Interviewer: The target is UPF0102 protein COU91_01690, from unclassified Candidatus Saccharibacteria: MKTTARGNQAETAVAQQLAHEGYEIIAQNWKTSRCEIDVVARKRGIVYFVEVKYRGSMAQGTGLDYITPSKLRRLHFSARVWNQHHGWEGDWRILAAAVTTDGQDYIVQEIIELE

The starting antibody Fv, numbered sequentially along each chain, is: VH: QVQLQESGPGLVKPSETLSLTCTVSGGRELFLRSYWGWIRQPPGKGLEWIGSIRYTGSSYYNPSLKSRVTISVDTSKNQFSLKMNSMTAADTAVYYCARDQFILRITDENQSSSLLLYWGQGTLVTVSS VL: QSALTQPPSVSGAPGQRVAISCTGSSAFSGGGMQVHWYQQLPRTAPKLLIYGNSNRHSGVPDRFSGSQSGTSASLVITGLQPEDEADYFCQSSDSSQNALVFGTGTKVTVL

Designer: All the structures and binding effects discussed here come from prediction rather than measurement.

Interviewer: Is binding diminished in the heavy-chain mutant H:Q101->N?

Designer: No, it is predicted to be greatly enhanced. The starting antibody has no reliable placement on the target. With this CDR-H3 edit it finds one, with H:N101 resting against target I107 and hydrogen bonding to the backbone of V108. Asparagine is one carbon shorter than glutamine, which may put its amide at the right distance from that strand. This mutant becomes the template.

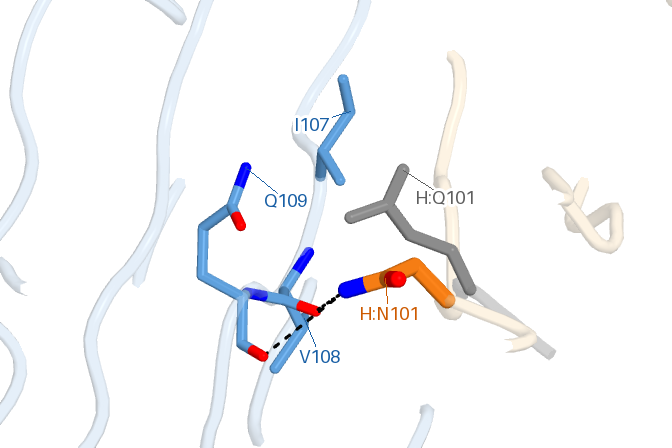
H:Q101->N beside target I107, V108 and Q109, with the old side chain gray, the new one orange and target residues blue. Throughout, dashed lines are the polar contacts of just the one model drawn; the text counts only contacts that most of the models share.

Interviewer: What consequence does H:F102->Y together with H:I103->P have for binding?

Designer: Predicted binding becomes much weaker, so the template stays. In this stretch of CDR-H3, H:F102 lies against target Q16, Q17 and V108 and shares a backbone hydrogen bond with V108, while H:I103 touches D105 and I107. The mutant cannot be placed with confidence. The added hydroxyl might not fit, or proline might distort the backbone pairing; the two effects cannot be separated.

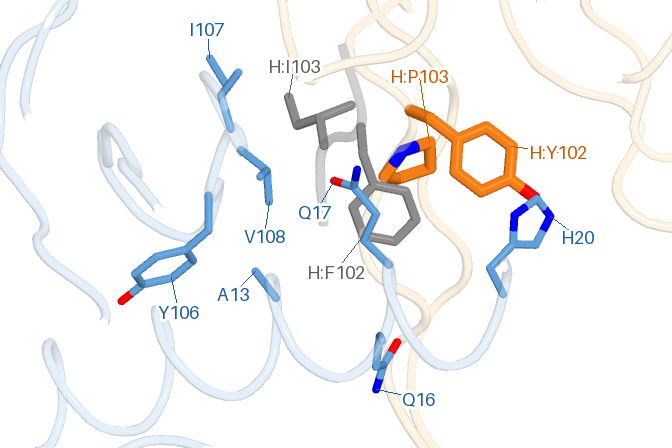
H:F102->Y and H:I103->P overlaid on the template's pose, near target Q16, Q17, I107 and V108.

Interviewer: Is H:F102->L a gain-of-affinity edit?

Designer: No, it sharply reduces predicted affinity and leaves no dependable pose. Leucine is still hydrophobic and could make the same backbone bond, so I infer that the broad, flat ring matters where the target's helix meets V108. We keep phenylalanine.

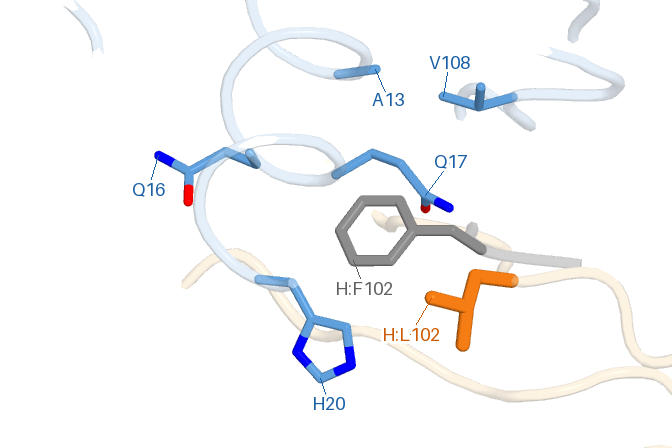
H:F102->L among target A13, Q16, Q17, H20 and V108.

Interviewer: In your view, is the light-chain edit L:G52->H a gain or a loss for binding?

Designer: A heavy loss in the prediction, and it is dropped. L:G52, in CDR-L2, only grazes target D105, yet with histidine there the binding mode becomes uncertain. There may be no room for a ring, or the loop may need glycine's backbone freedom. A residue can matter while touching very little.

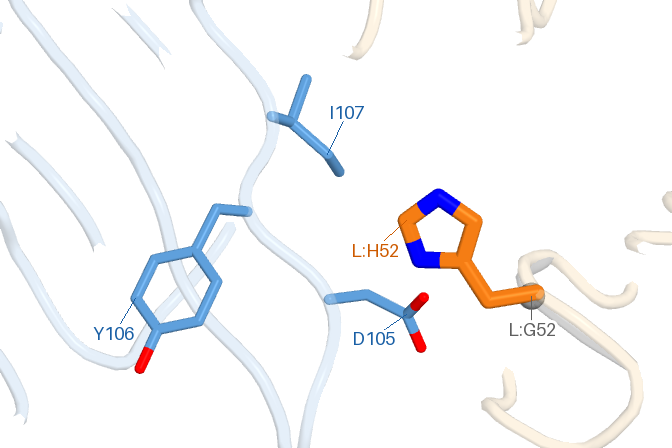
L:G52->H superimposed on the template's pose, beside target D105, Y106 and I107.

Interviewer: Is the mutant with H:R33->L and H:R54->F predicted to bind more strongly?

Designer: Yes, it appears to. In CDR-H1, H:R33 has only a backbone hydrogen bond with target I111. H:L33 instead nestles against L95 and I111, and its backbone bonds to Q17. In CDR-H2, H:F54 gives up arginine's salt bridge with target E21 and leans against that residue.

Elsewhere, H:S58 and H:Y60 gain hydrogen bonds to E21 and H:Y35 meets Q17, though H:R105 loses a bond to Q104. Plausibly leucine suits the hydrophobic patch while the hydroxyls compensate for the lost salt bridge, but neither edit is tested alone. Both enter the template.

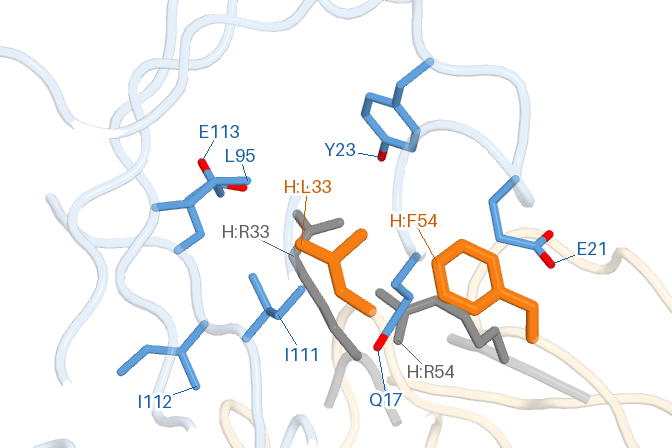
H:R33->L and H:R54->F with target Q17, E21, L95 and I111.

Interviewer: Briefly: H:L33->I plus H:R105->Y, and binding?

Designer: Predicted to impair it severely, so neither is kept. The template has H:L33 against target L95 and I111, and a salt bridge from H:R105 in CDR-H3 to target D105. The mutant has no convincing pose. Isoleucine branches closer to the backbone and may fit the patch poorly, while tyrosine removes the positive charge. Either could be responsible.

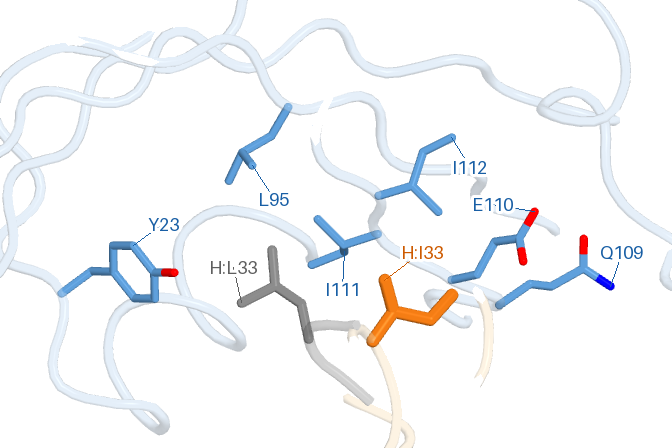
H:L33->I near target Y23, L95 and I111.

Interviewer: Is binding diminished in the H:N101->K mutant?

Designer: Yes, greatly, according to the prediction. H:N101 hydrogen bonds to the backbones of target V108 and Q109. Lysine still touches I107 and adds contacts with Q109, but misses the V108 bond. Farther off, H:L33 loses its bond to target Q17, and L:H57 leaves M58. Since glutamine also does poorly here, the position seems to need a short polar side chain. The template retains asparagine.

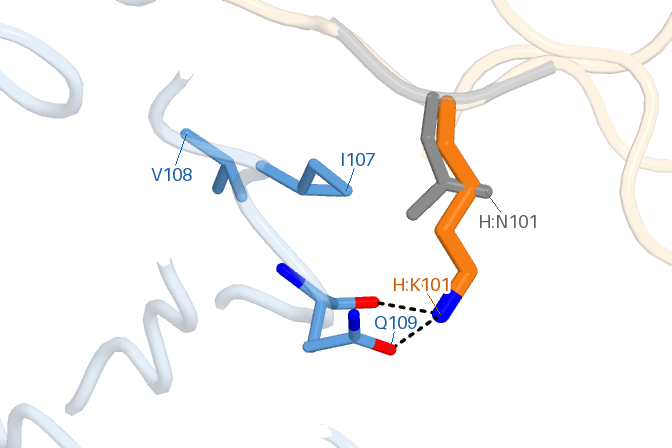
H:N101->K alongside target I107, V108 and Q109.

Interviewer: What consequence does H:F31->S have for binding?

Designer: Modelled binding becomes stronger. H:F31, in CDR-H1, makes no consistent contact, and serine only brushes target I111, I112 and E113. The clearer change is nearby: H:R28 gains a salt bridge with target E110 and contact with I112, although H:N101 slips off I107. Removing an idle, bulky ring may let the loop settle closer. This is the new template.

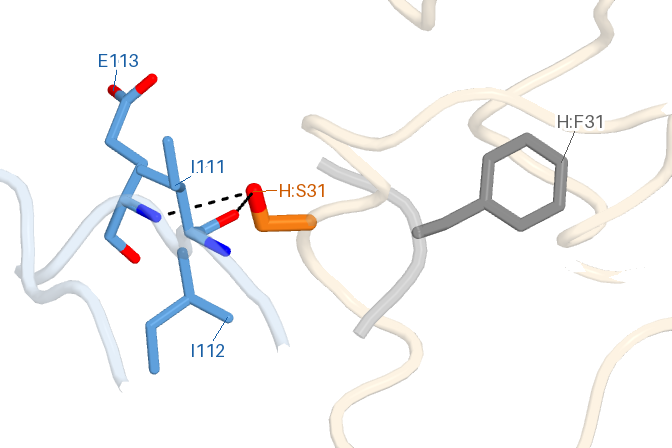
H:F31->S near target I111, I112 and E113, with the previous binder overlaid on the new pose.

Interviewer: Does H:R105->N combined with L:N55->E give a gain of affinity?

Designer: No, predicted affinity falls steeply, and the complex is no longer well defined. H:R105 forms a salt bridge with target D105, while L:N55 in CDR-L2 touches D102 and hydrogen bonds to D105. The pair removes a positive charge and adds a negative one beside these aspartates. Repulsion is a reasonable explanation, though I cannot apportion the loss. Both edits are set aside.

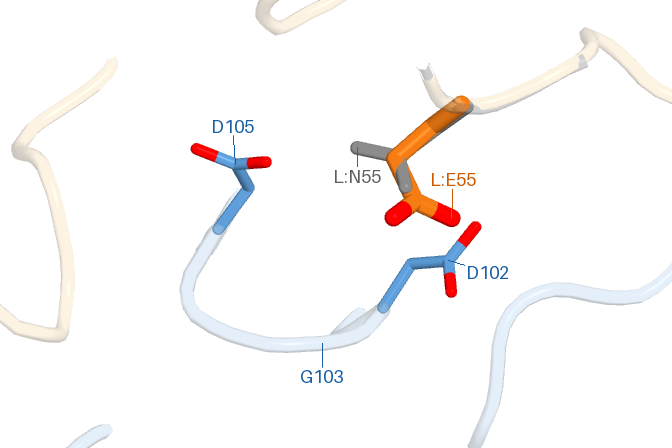
L:N55->E laid over the template's pose, near target D102, G103 and D105.

Interviewer: Would you call H:L104->D a gain or a loss?

Designer: A large predicted loss, so leucine stays. This CDR-H3 residue sits against T12, A13 and Q16 on the target's helix, while its backbone pairs with target Y106. With aspartate, no trustworthy pose emerges. It probably costs both the hydrophobic packing and the energy needed to strip water from a charge.

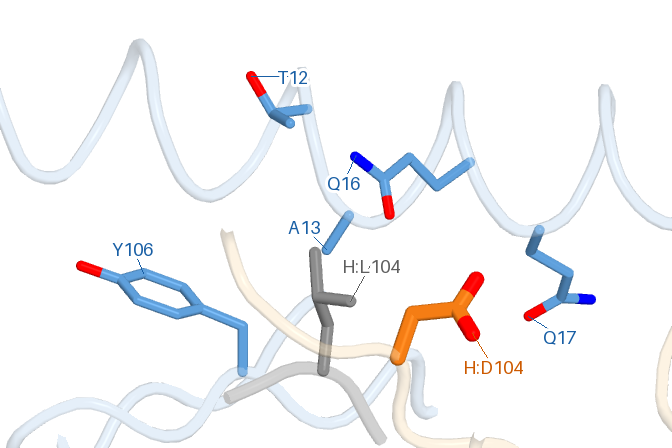
H:L104->D placed on the template's pose, beside target T12, A13, Q16 and Y106.

Interviewer: Is the mutant with H:L33->F and L:N55->K predicted to bind more strongly?

Designer: Yes, it appears stronger. H:F33 keeps leucine's contacts with target L95 and I111, extends to L18, Y23 and Y48, and restores the backbone bond to Q17. L:K55 replaces asparagine's hydrogen bond to target D105 with salt bridges to both D102 and D105, and also bonds to Q104.

H:R105 gains contact with Q104, while H:R28 loses its E110 salt bridge and L:S58 leaves target A59. A fuller hydrophobic pocket and better charge matching could each help, but their shares are unknown. The template takes both edits.

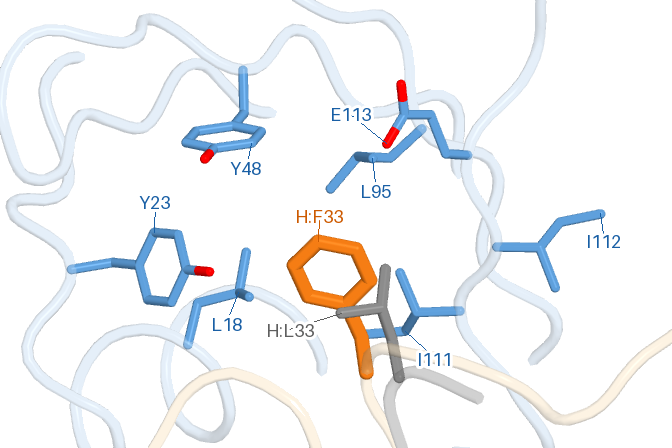
H:L33->F among target L18, Y23, Y48, L95 and I111.

Interviewer: Briefly: H:S58->N and binding?

Designer: No appreciable predicted effect. In CDR-H2, H:S58 now makes only glancing contact with target E21, and asparagine forms a hydrogen bond to it. That may merely replace a bond to water. The template keeps serine.

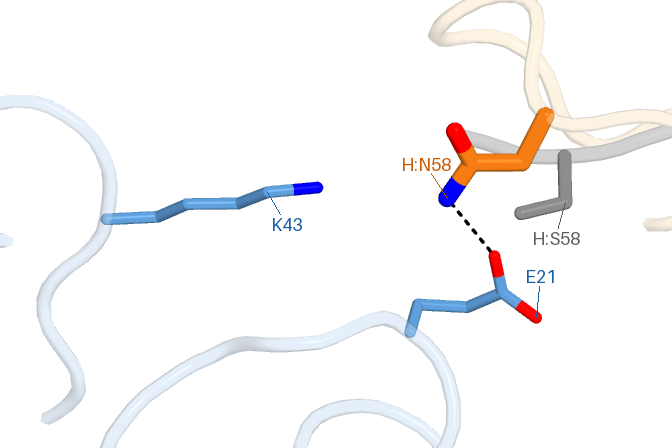
H:S58->N near target E21 and K43.

Interviewer: Is binding diminished with H:S34->Q and H:G57->D?

Designer: No, it is predicted to be about the same. Neither original residue has a lasting contact. H:Q34 in CDR-H1 reaches target E110, and H:D57 in CDR-H2 forms a salt bridge with R44. These new contacts bring no evident net benefit, and the template is unchanged.

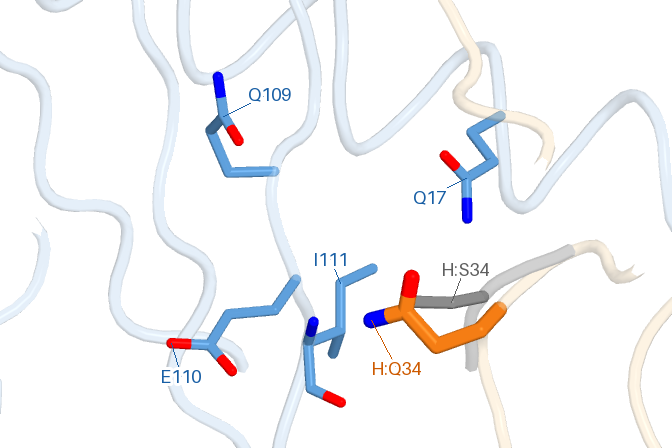
H:S34->Q near target Q17, Q109, E110 and I111.

Interviewer: What consequence does H:G57->D have on its own?

Designer: Essentially none in the prediction, so it is not adopted. Aspartate again pairs with target R44, where glycine has no regular partner. H:R28 also gains salt bridges with target D65 and E110, and H:S31 bonds to E110. The contacts alone do not explain why so much added pairing leaves the outcome level.

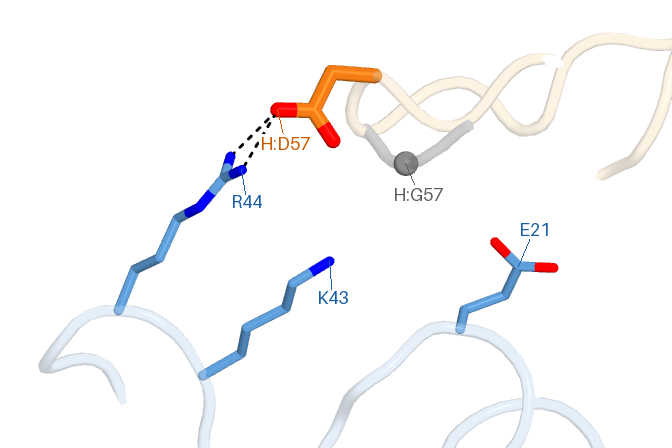
H:G57->D with target E21, K43 and R44.

Interviewer: Which design is best overall?

Designer: The one carrying H:F31->S, H:R33->F, H:R54->F, H:Q101->N and L:N55->K. It has a confidently modelled interface and is predicted to bind far better than the start.

Its sequence is: VH: QVQLQESGPGLVKPSETLSLTCTVSGGRELSLFSYWGWIRQPPGKGLEWIGSIFYTGSSYYNPSLKSRVTISVDTSKNQFSLKMNSMTAADTAVYYCARDNFILRITDENQSSSLLLYWGQGTLVTVSS VL: QSALTQPPSVSGAPGQRVAISCTGSSAFSGGGMQVHWYQQLPRTAPKLLIYGNSKRHSGVPDRFSGSQSGTSASLVITGLQPEDEADYFCQSSDSSQNALVFGTGTKVTVL

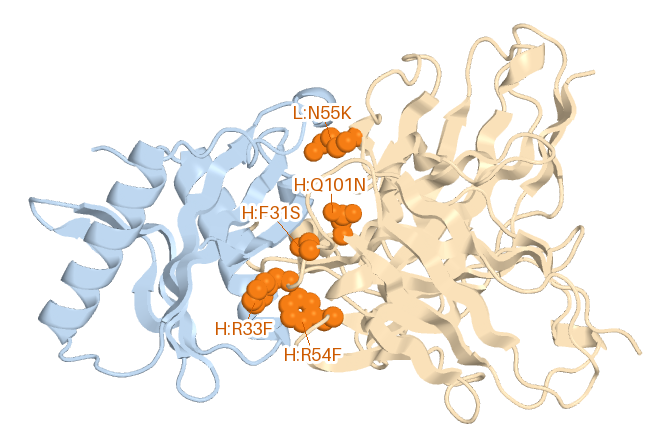
The whole final complex, with the target pale blue, the binder pale orange and side chains that differ from the start as orange spheres.

Interviewer: What does this target want from a binder?

Designer: The predictions favor a CDR-H3 that runs along target Q104 to Q109, pairing through the backbones of H:F102, H:L104 and H:I106. They prefer a short amide at H:101, phenylalanine at H:102 and a hydrophobic side chain at H:104 against the helix.

The favored design also fills the pocket around target Y23, Y48, L95 and I111 with H:F33, and meets the acidic D102 and D105 region with H:R105 and L:K55, though these positions only ever change alongside others. H:Y35, H:F54 and H:Y60 surround target E21, and small residues suit H:31 and L:52.

The predictions argue against longer side chains at H:101, leucine at H:102, aspartate at H:104 and histidine at L:52. Less certainly, they discourage proline in the paired stretch and a more negative binder surface facing target D105. Extra polar contacts from H:34, H:57 or H:58 are expected to add little.